Side-chain replacements in a nanobody designed against ORF41

The surface of ORF41 covered by this nanobody was a helical face, partly hydrophobic and partly acidic, together with the loop at the end of the target chain. The structures and binding effects described here were all computed, not measured, and may be mistaken.

Target sequence: MEFPGADKVIVLDTAVGGGKMKHLALRKPMPGDLRGLKLLDVIQMDAGAVANLVPRIALNGFTAQHFYQLEPADLLEVMTEVATFFTKEQLPTQ

Starting nanobody: DVQLQASGGGSVQAGGSLRLSCVASQNISDFLVMGWYRQVPGSQRERVALIFEEAPYAAGSVEGRFTISRDNAKNSIYLQMNNLKPEDSAVYYCRALMLVDYWGQGTQVTVSS

Structure prediction before any mutation:
């Protein structure tokens, strides 16, 4: 599956949108995508904040309605990946 | 710096079990989410199981076979892997997230048919 321009692609365990949406393809957020949102709410995995942000950065037509259909395991994964756009990654040191 | 040390991988025949451990260099109660991911060469890294507080969430492909758990006293999370299949062969990485997204070095799991 190819999603040009996506920085992250999440494969859901349980499709949403009546079975039609199995993927969430996200581009990197820009400052304008956060207008009206608190960054700390996104980093702390506030579901309402993430539900508002996701459609702004989704490349494959993923909506807030799809977000509210996510099963708990998929929800946690989506919120984790969205939050990590705003965190530094630290790889292991030897 | 936080260090995550993954261990417990190895070779096992199909139907066998392994237990992976990930030891953190700091108190694991500080992390928002911890978990295990796996990757085979040429594929994207995939979620295996996440734990938020004490609540475990396994990926559908391993549900009922793999269990994530945590032991705050030992600063560790574990992945109990039962009824292993050849398609479970991968490098398994632990992850810990708070304001920084920490990854372990990985531990190889090889399941022969």

Residues are numbered sequentially along each chain, not by an antibody scheme. At the start, the binder's Leu32 and Val33 in CDR1 lay against target Met45, while Leu50, Phe52 and Tyr57 in CDR2 gathered around target Leu76. Framework Arg47 formed salt bridges with target Asp13, Asp74 and Glu77, and Arg95 in CDR3 paired with target Glu81. The binder's residues 101 to 105 ran alongside the target's terminal loop.

Every replacement below was in the binder. Each mutant was made from, and compared with, the best design up to that point, called the reference.

1. Phe52Arg in CDR2 with Leu99Gln in CDR3 greatly improved predicted binding. Phe52 had packed against target Leu76, and arginine kept that contact while also reaching Met45. Its long chain can lie along hydrophobic groups while leaving the charged tip exposed. Residue 99 only grazed the target before and after, so position 52 seemed the likelier source of the gain, though this pair could not establish that. Both replacements entered the reference.

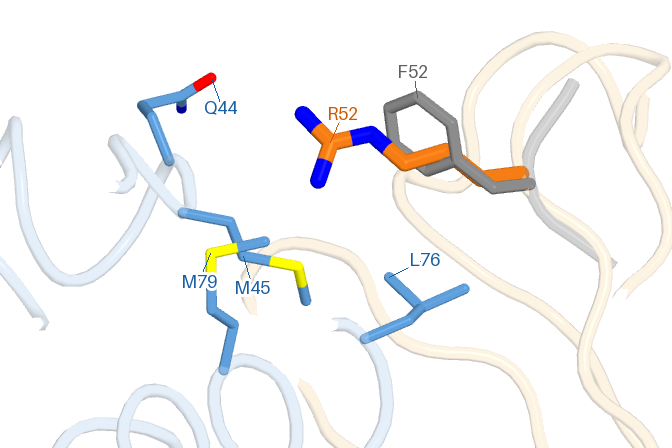
Phe52Arg with target Gln44, Met45, Leu76 and Met79, showing the old side chain in gray, the new one in orange and target residues in blue. The close-ups each come from a single predicted structure, whose polar contacts are dashed; the text goes by what most predictions agree on, which may be fewer bonds.

2. Leu32Tyr in CDR1 was predicted to be neutral. The leucine now only brushed the target, whereas the larger ring packed against target Ile43 and Gln44. However, the binder's Arg52 and Leu97 both lost contact with target Met45, which may have cancelled the benefit. The reference stayed as it was.

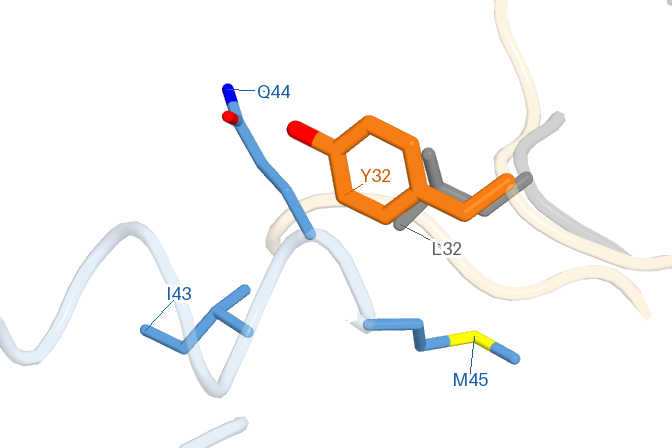
Leu32Tyr beside target Ile43, Gln44 and Met45.

3. Arg52Leu with Leu97Phe in CDR3 was expected to give a much weaker binder. Leucine at 52 held target Leu76 but no longer reached Met45. Phe97 kept target Thr84 and Thr87 and added Ala83, but it too gave up Met45. Shortening one side chain and enlarging the other may have spoiled the fit around that methionine, even though the binder's Leu32 moved against it. Neither replacement was kept.

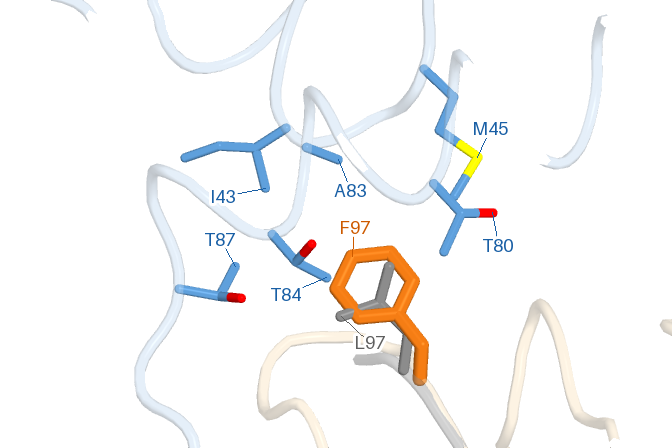
Leu97Phe among target Ile43, Met45, Thr80, Ala83, Thr84 and Thr87.

4. The mutant carrying Arg52Trp and Ala59Asn, both in CDR2, scored below the reference and was dropped. Despite its size, tryptophan packed only on target Leu76, suggesting that bulk was no substitute for a flexible reach toward Met45. Residue 59 remained at the fringe of target Asp13, but the binder's Arg47 lost its salt bridge to that aspartate. Either replacement could have been responsible.

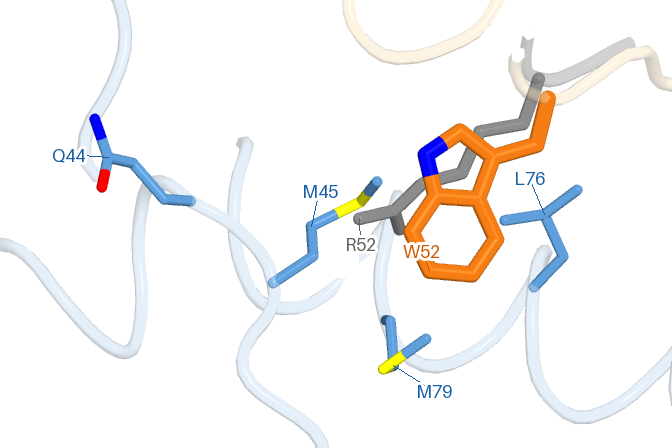
Arg52Trp with target Gln44, Met45, Leu76 and Met79.

5. With Val100Leu in CDR3, predicted binding was essentially unchanged. Valine had skimmed the target's terminal loop, and the longer leucine packed against Lys88 and Gln90 there. Meanwhile the backbone hydrogen bond between binder Val2 and target Gln90 disappeared. Extra hydrophobic contact with these polar residues apparently brought no net gain, and valine stayed.

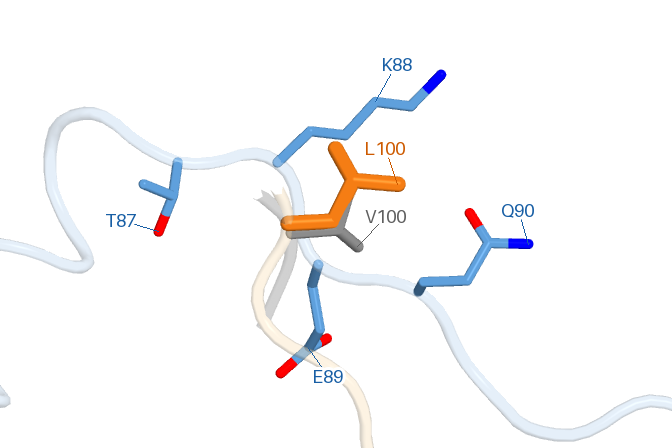
Val100Leu next to target Thr87, Lys88, Glu89 and Gln90.

6. Met98His in CDR3 was expected to help, and it became part of the reference. Methionine had made only a glancing contact with target Thr87, and histidine had no consistent partner, so the contacts did not explain the gain. A more polar residue may have suited an exposed position or influenced the shape of the loop.

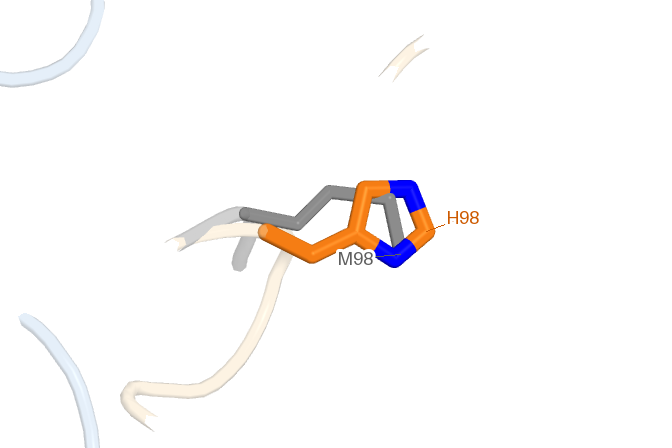
Met98His, with no target residue near enough to be drawn.

7. Combining Arg52Phe with Asp101Leu in CDR3 sharply reduced predicted binding. Phenylalanine packed on target Met45 and Leu76, as arginine had, but lacked its polar tip. Asp101 had rested on target Thr84, close to the like charge of Glu89. Leucine removed that charge, packed on both residues and preserved the backbone hydrogen bonds to target Lys88 and Gln90. Those contacts gave little warning of the loss, although binder Trp103 did leave target Leu91. The pair was discarded.

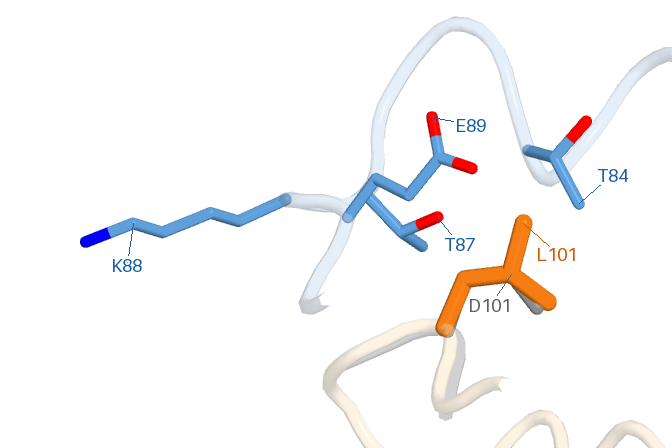
Asp101Leu with target Thr84, Thr87, Lys88 and Glu89.

8. Val33Phe in CDR1 plus Arg52Lys was predicted to be strongly deleterious. Phe33 kept target Met45 and added Thr80, while Lys52 held only Leu76 and binder Leu50 lost its packing on target Glu77. The ring may have crowded this closely packed area, or lysine may have been a poor stand-in for arginine despite having the same charge. The reference kept valine and arginine.

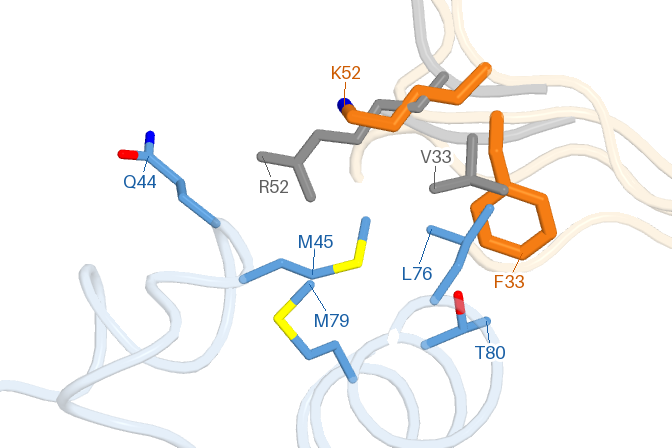
Arg52Lys and Val33Phe around target Gln44, Met45, Leu76, Met79 and Thr80.

9. Tyr57Phe in CDR2 together with Asp101Gly was expected to hurt. Without its hydroxyl, the ring at 57 still covered target Pro72, Ala73 and Leu76. Glycine maintained the backbone bonds at 101 but lost the packing on target Thr84, and binder Trp103 stopped packing on Glu89. Binder Arg95 gained a salt bridge to target Glu89 but came near the positive Lys8. The disturbance seemed to center on the glycine, though that was not isolated, and neither replacement was retained.

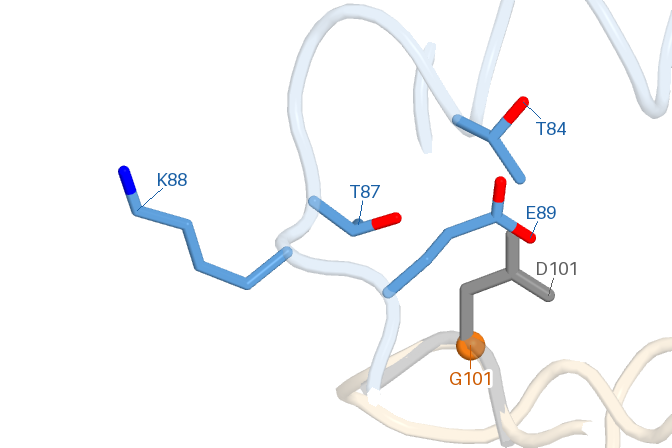
Asp101Gly beside target Thr84, Thr87, Lys88 and Glu89.

10. Asp101Leu on its own scored below the reference and was set aside. Again leucine packed on target Thr84 and Glu89 with the backbone bonds intact, and again binder Trp103 lost target Leu91. Whatever aspartate contributed, perhaps to the shape of CDR3, seemed to outweigh its repulsion from Glu89. The drop was smaller than in mutant 7, implying that Arg52Phe had added its own cost there.

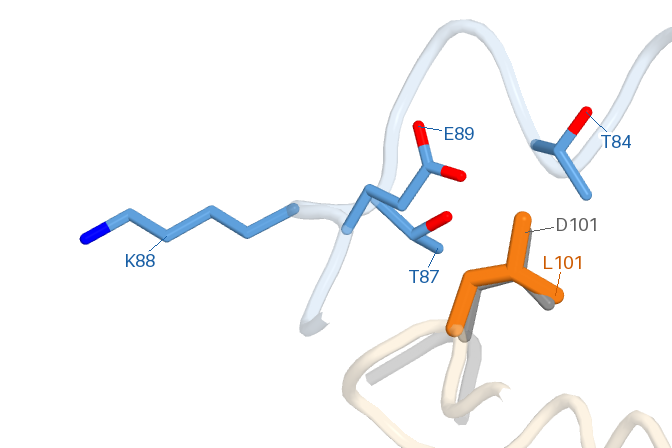
Asp101Leu near target Thr84, Thr87, Lys88 and Glu89.

11. For Arg52Tyr with Tyr102Gly in CDR3, predicted binding was greatly reduced. Tyrosine at 52 kept target Leu76 but not Met45, and glycine removed the ring that had lain on target Gln90. The whole nanobody shifted, breaking the contacts of binder Val2 with Gln90, Val33 with Met45 and Arg47 with Asp13. Weakening two separate parts of the interface probably allowed the movement. This mutant was not carried forward.

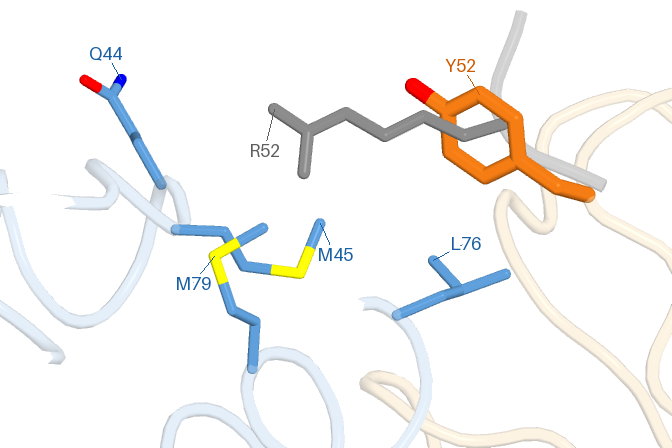
Arg52Tyr with target Gln44, Met45, Leu76 and Met79.

12. Leu32Tyr paired with Pro56Gly in CDR2 was expected to make a stronger binder, and this mutant became the reference. Tyrosine again turned a marginal contact into packing on target Ile43 and Gln44, and neighboring Val33 picked up target Thr80. Neither proline nor glycine at 56 held the target. Since Leu32Tyr had been neutral in mutant 2, a more flexible CDR2 may have made the difference, but His98 was also present this time.

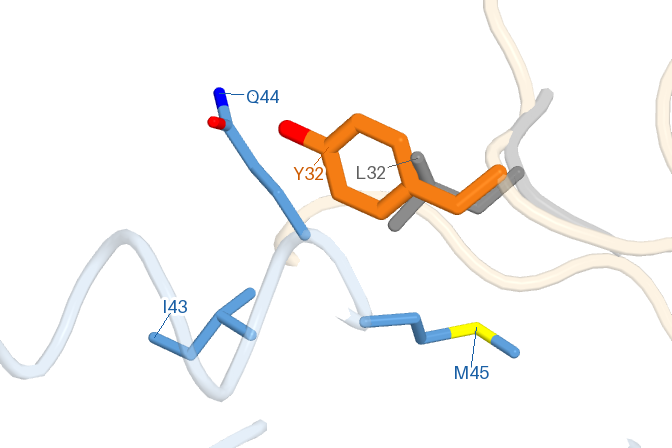
Leu32Tyr alongside target Ile43, Gln44 and Met45.

13. Arg95Leu in CDR3 was expected to hurt badly. It removed the salt bridge to target Glu81 and left a hydrophobic side chain that scarcely reached Thr80. Binder Tyr37 picked up a hydrogen bond to Glu81, evidently an inadequate substitute. Farther away, Arg52 lost a hydrogen bond that it made in the reference to the backbone of target Gln44, and Trp103 lost target Leu91. Arginine was retained.

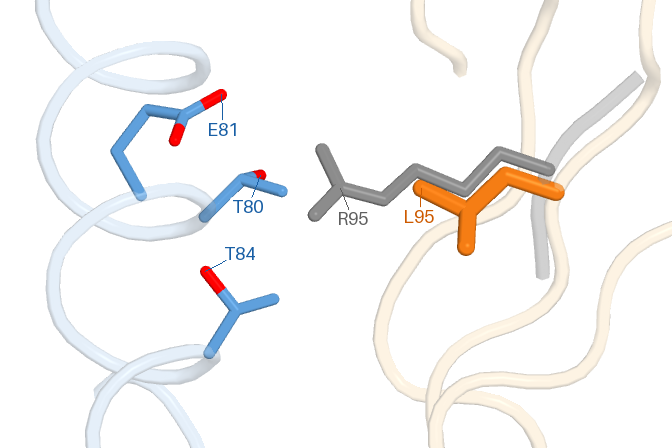
Arg95Leu with target Thr80, Glu81 and Thr84.

14. Arg95Ser also reduced predicted binding, though less severely, and was not kept. Serine made no lasting target contact, so the bridge to Glu81 was gone again, along with the bonds from binder Arg47 to target Asp74 and from Trp103 to Glu89. A small polar residue may have been easier to accommodate near the acid than leucine, but both results pointed to the value of a long, positive side chain.

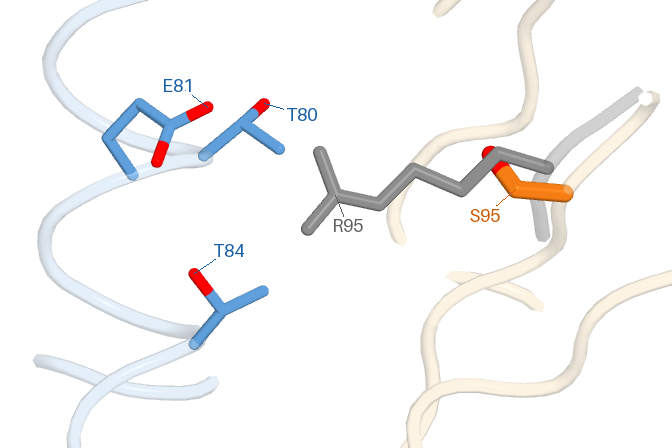
Arg95Ser near target Thr80, Glu81 and Thr84.

15. The combination of Tyr32Lys and Asp101Ile was predicted to be deleterious. Lysine exchanged the ring's packing on target Ile43 and Gln44 for a hydrogen bond to the Ile43 backbone. Isoleucine kept the backbone bonds at 101 and packed on target Thr84, Thr87 and Glu89. Yet binder Val33 lost target Leu76 and Thr80, and Leu97 lost Thr84, so contact with the loop may have come at the expense of the helix. The reference was left alone.

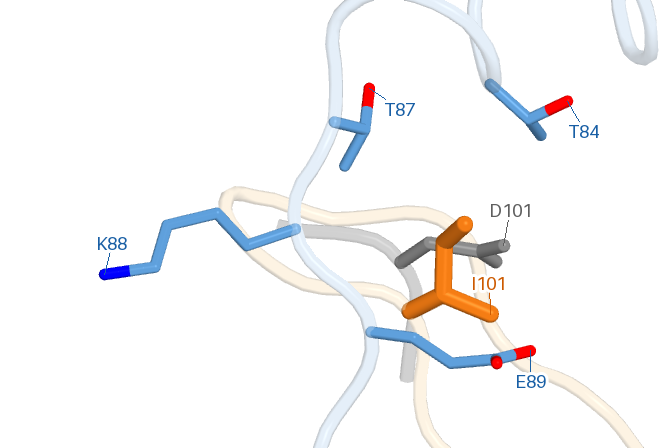
Asp101Ile against target Thr84, Thr87, Lys88 and Glu89.

16. With Tyr57Ile and Ala58Pro in CDR2, the mutant scored far below the reference. Isoleucine still touched target Pro72 and Ala73 but fell short of Leu76, which both aromatic rings had reached. Residue 58 stayed peripheral, although proline could have distorted the backbone there. Lost packing, backbone strain or both may have been to blame, and the pair was dropped.

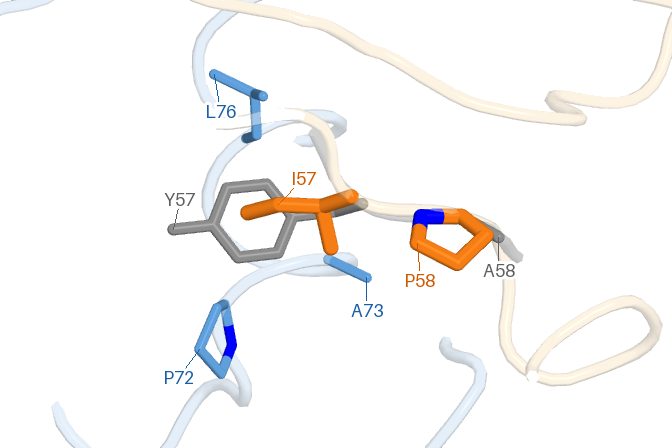
Tyr57Ile and Ala58Pro with target Pro72, Ala73 and Leu76.

17. Ile51Val in CDR2 and His98Tyr left predicted binding about the same. Old and new residues alike made only faint contact, position 51 with target Leu76 and position 98 with Ile43 and Thr87. That fitted two positions with little direct role in the interface. Neither replacement was adopted.

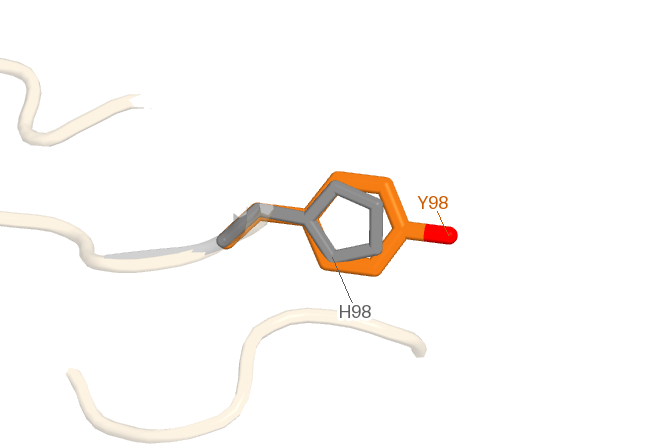
His98Tyr, with no target residue within drawing range.

18. Leu50Trp in CDR2 was expected to produce a far weaker binder. Leucine had fitted against target Leu76 and Glu77. Tryptophan kept Leu76, packed on Ala73 and hydrogen bonded to its backbone, but gave up Glu77. The large, rigid ring was probably a poor fit against this part of the helix, even with a new hydrogen bond, and leucine stayed.

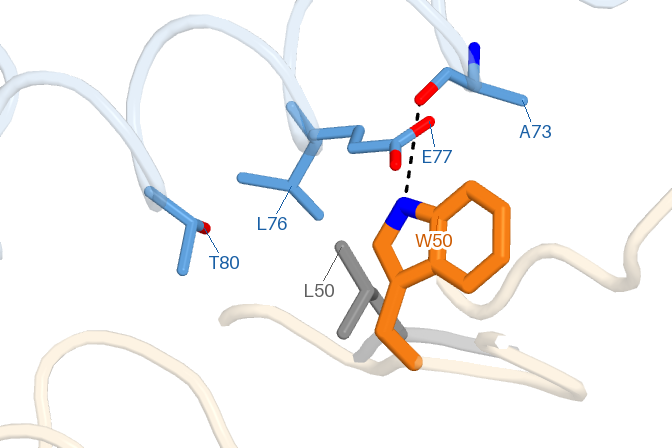
Leu50Trp beside target Ala73, Leu76, Glu77 and Thr80.

The best design overall was mutant 12, carrying Leu32Tyr, Phe52Arg, Pro56Gly, Met98His and Leu99Gln. It scored far above the starting nanobody, and its interface was modelled with confidence.

Final sequence: DVQLQASGGGSVQAGGSLRLSCVASQNISDFYVMGWYRQVPGSQRERVALIREEAGYAAGSVEGRFTISRDNAKNSIYLQMNNLKPEDSAVYYCRALHQVDYWGQGTQVTVSS

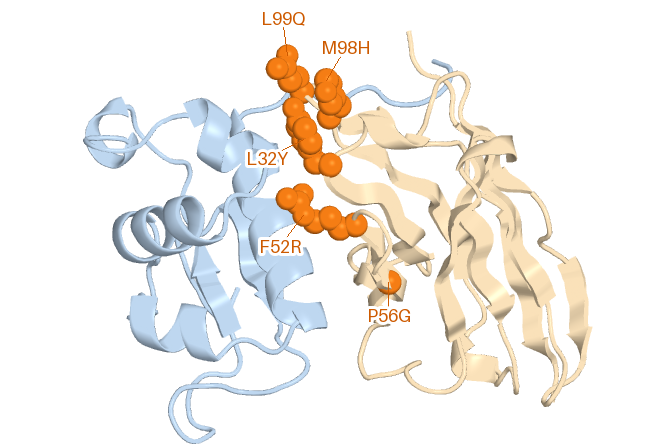
The final complex, with the target in pale blue, the binder in pale orange and the side chains that differ from the start as orange spheres.

On the target's hydrophobic patch, the predictions favored arginine at binder position 52, spanning Met45 and Leu76 and hydrogen bonding to the Gln44 backbone. Every mutant that replaced it scored lower, although each carried a second replacement. Around it they favored a modest aliphatic side chain at 50 and, less certainly, at 33 and 97, with an aromatic ring at 57 over target Pro72, Ala73 and Leu76. Tyr32 covered target Ile43 and Gln44 but showed no benefit alone.

Opposite the acidic residues, the predictions favored Arg95 paired with target Glu81. Arg47 bridged target Asp13, Asp74 and Glu77 in the final model, but was never varied. Along the terminal loop, the preferred arrangement had Asp101 and Trp103 making backbone hydrogen bonds and Tyr102 resting on target Gln90. The changes to avoid, by these predictions, were oversized rings against the helix, removal of the charge at 95, and hydrophobic replacements for Asp101, even though that aspartate sat near a like charge.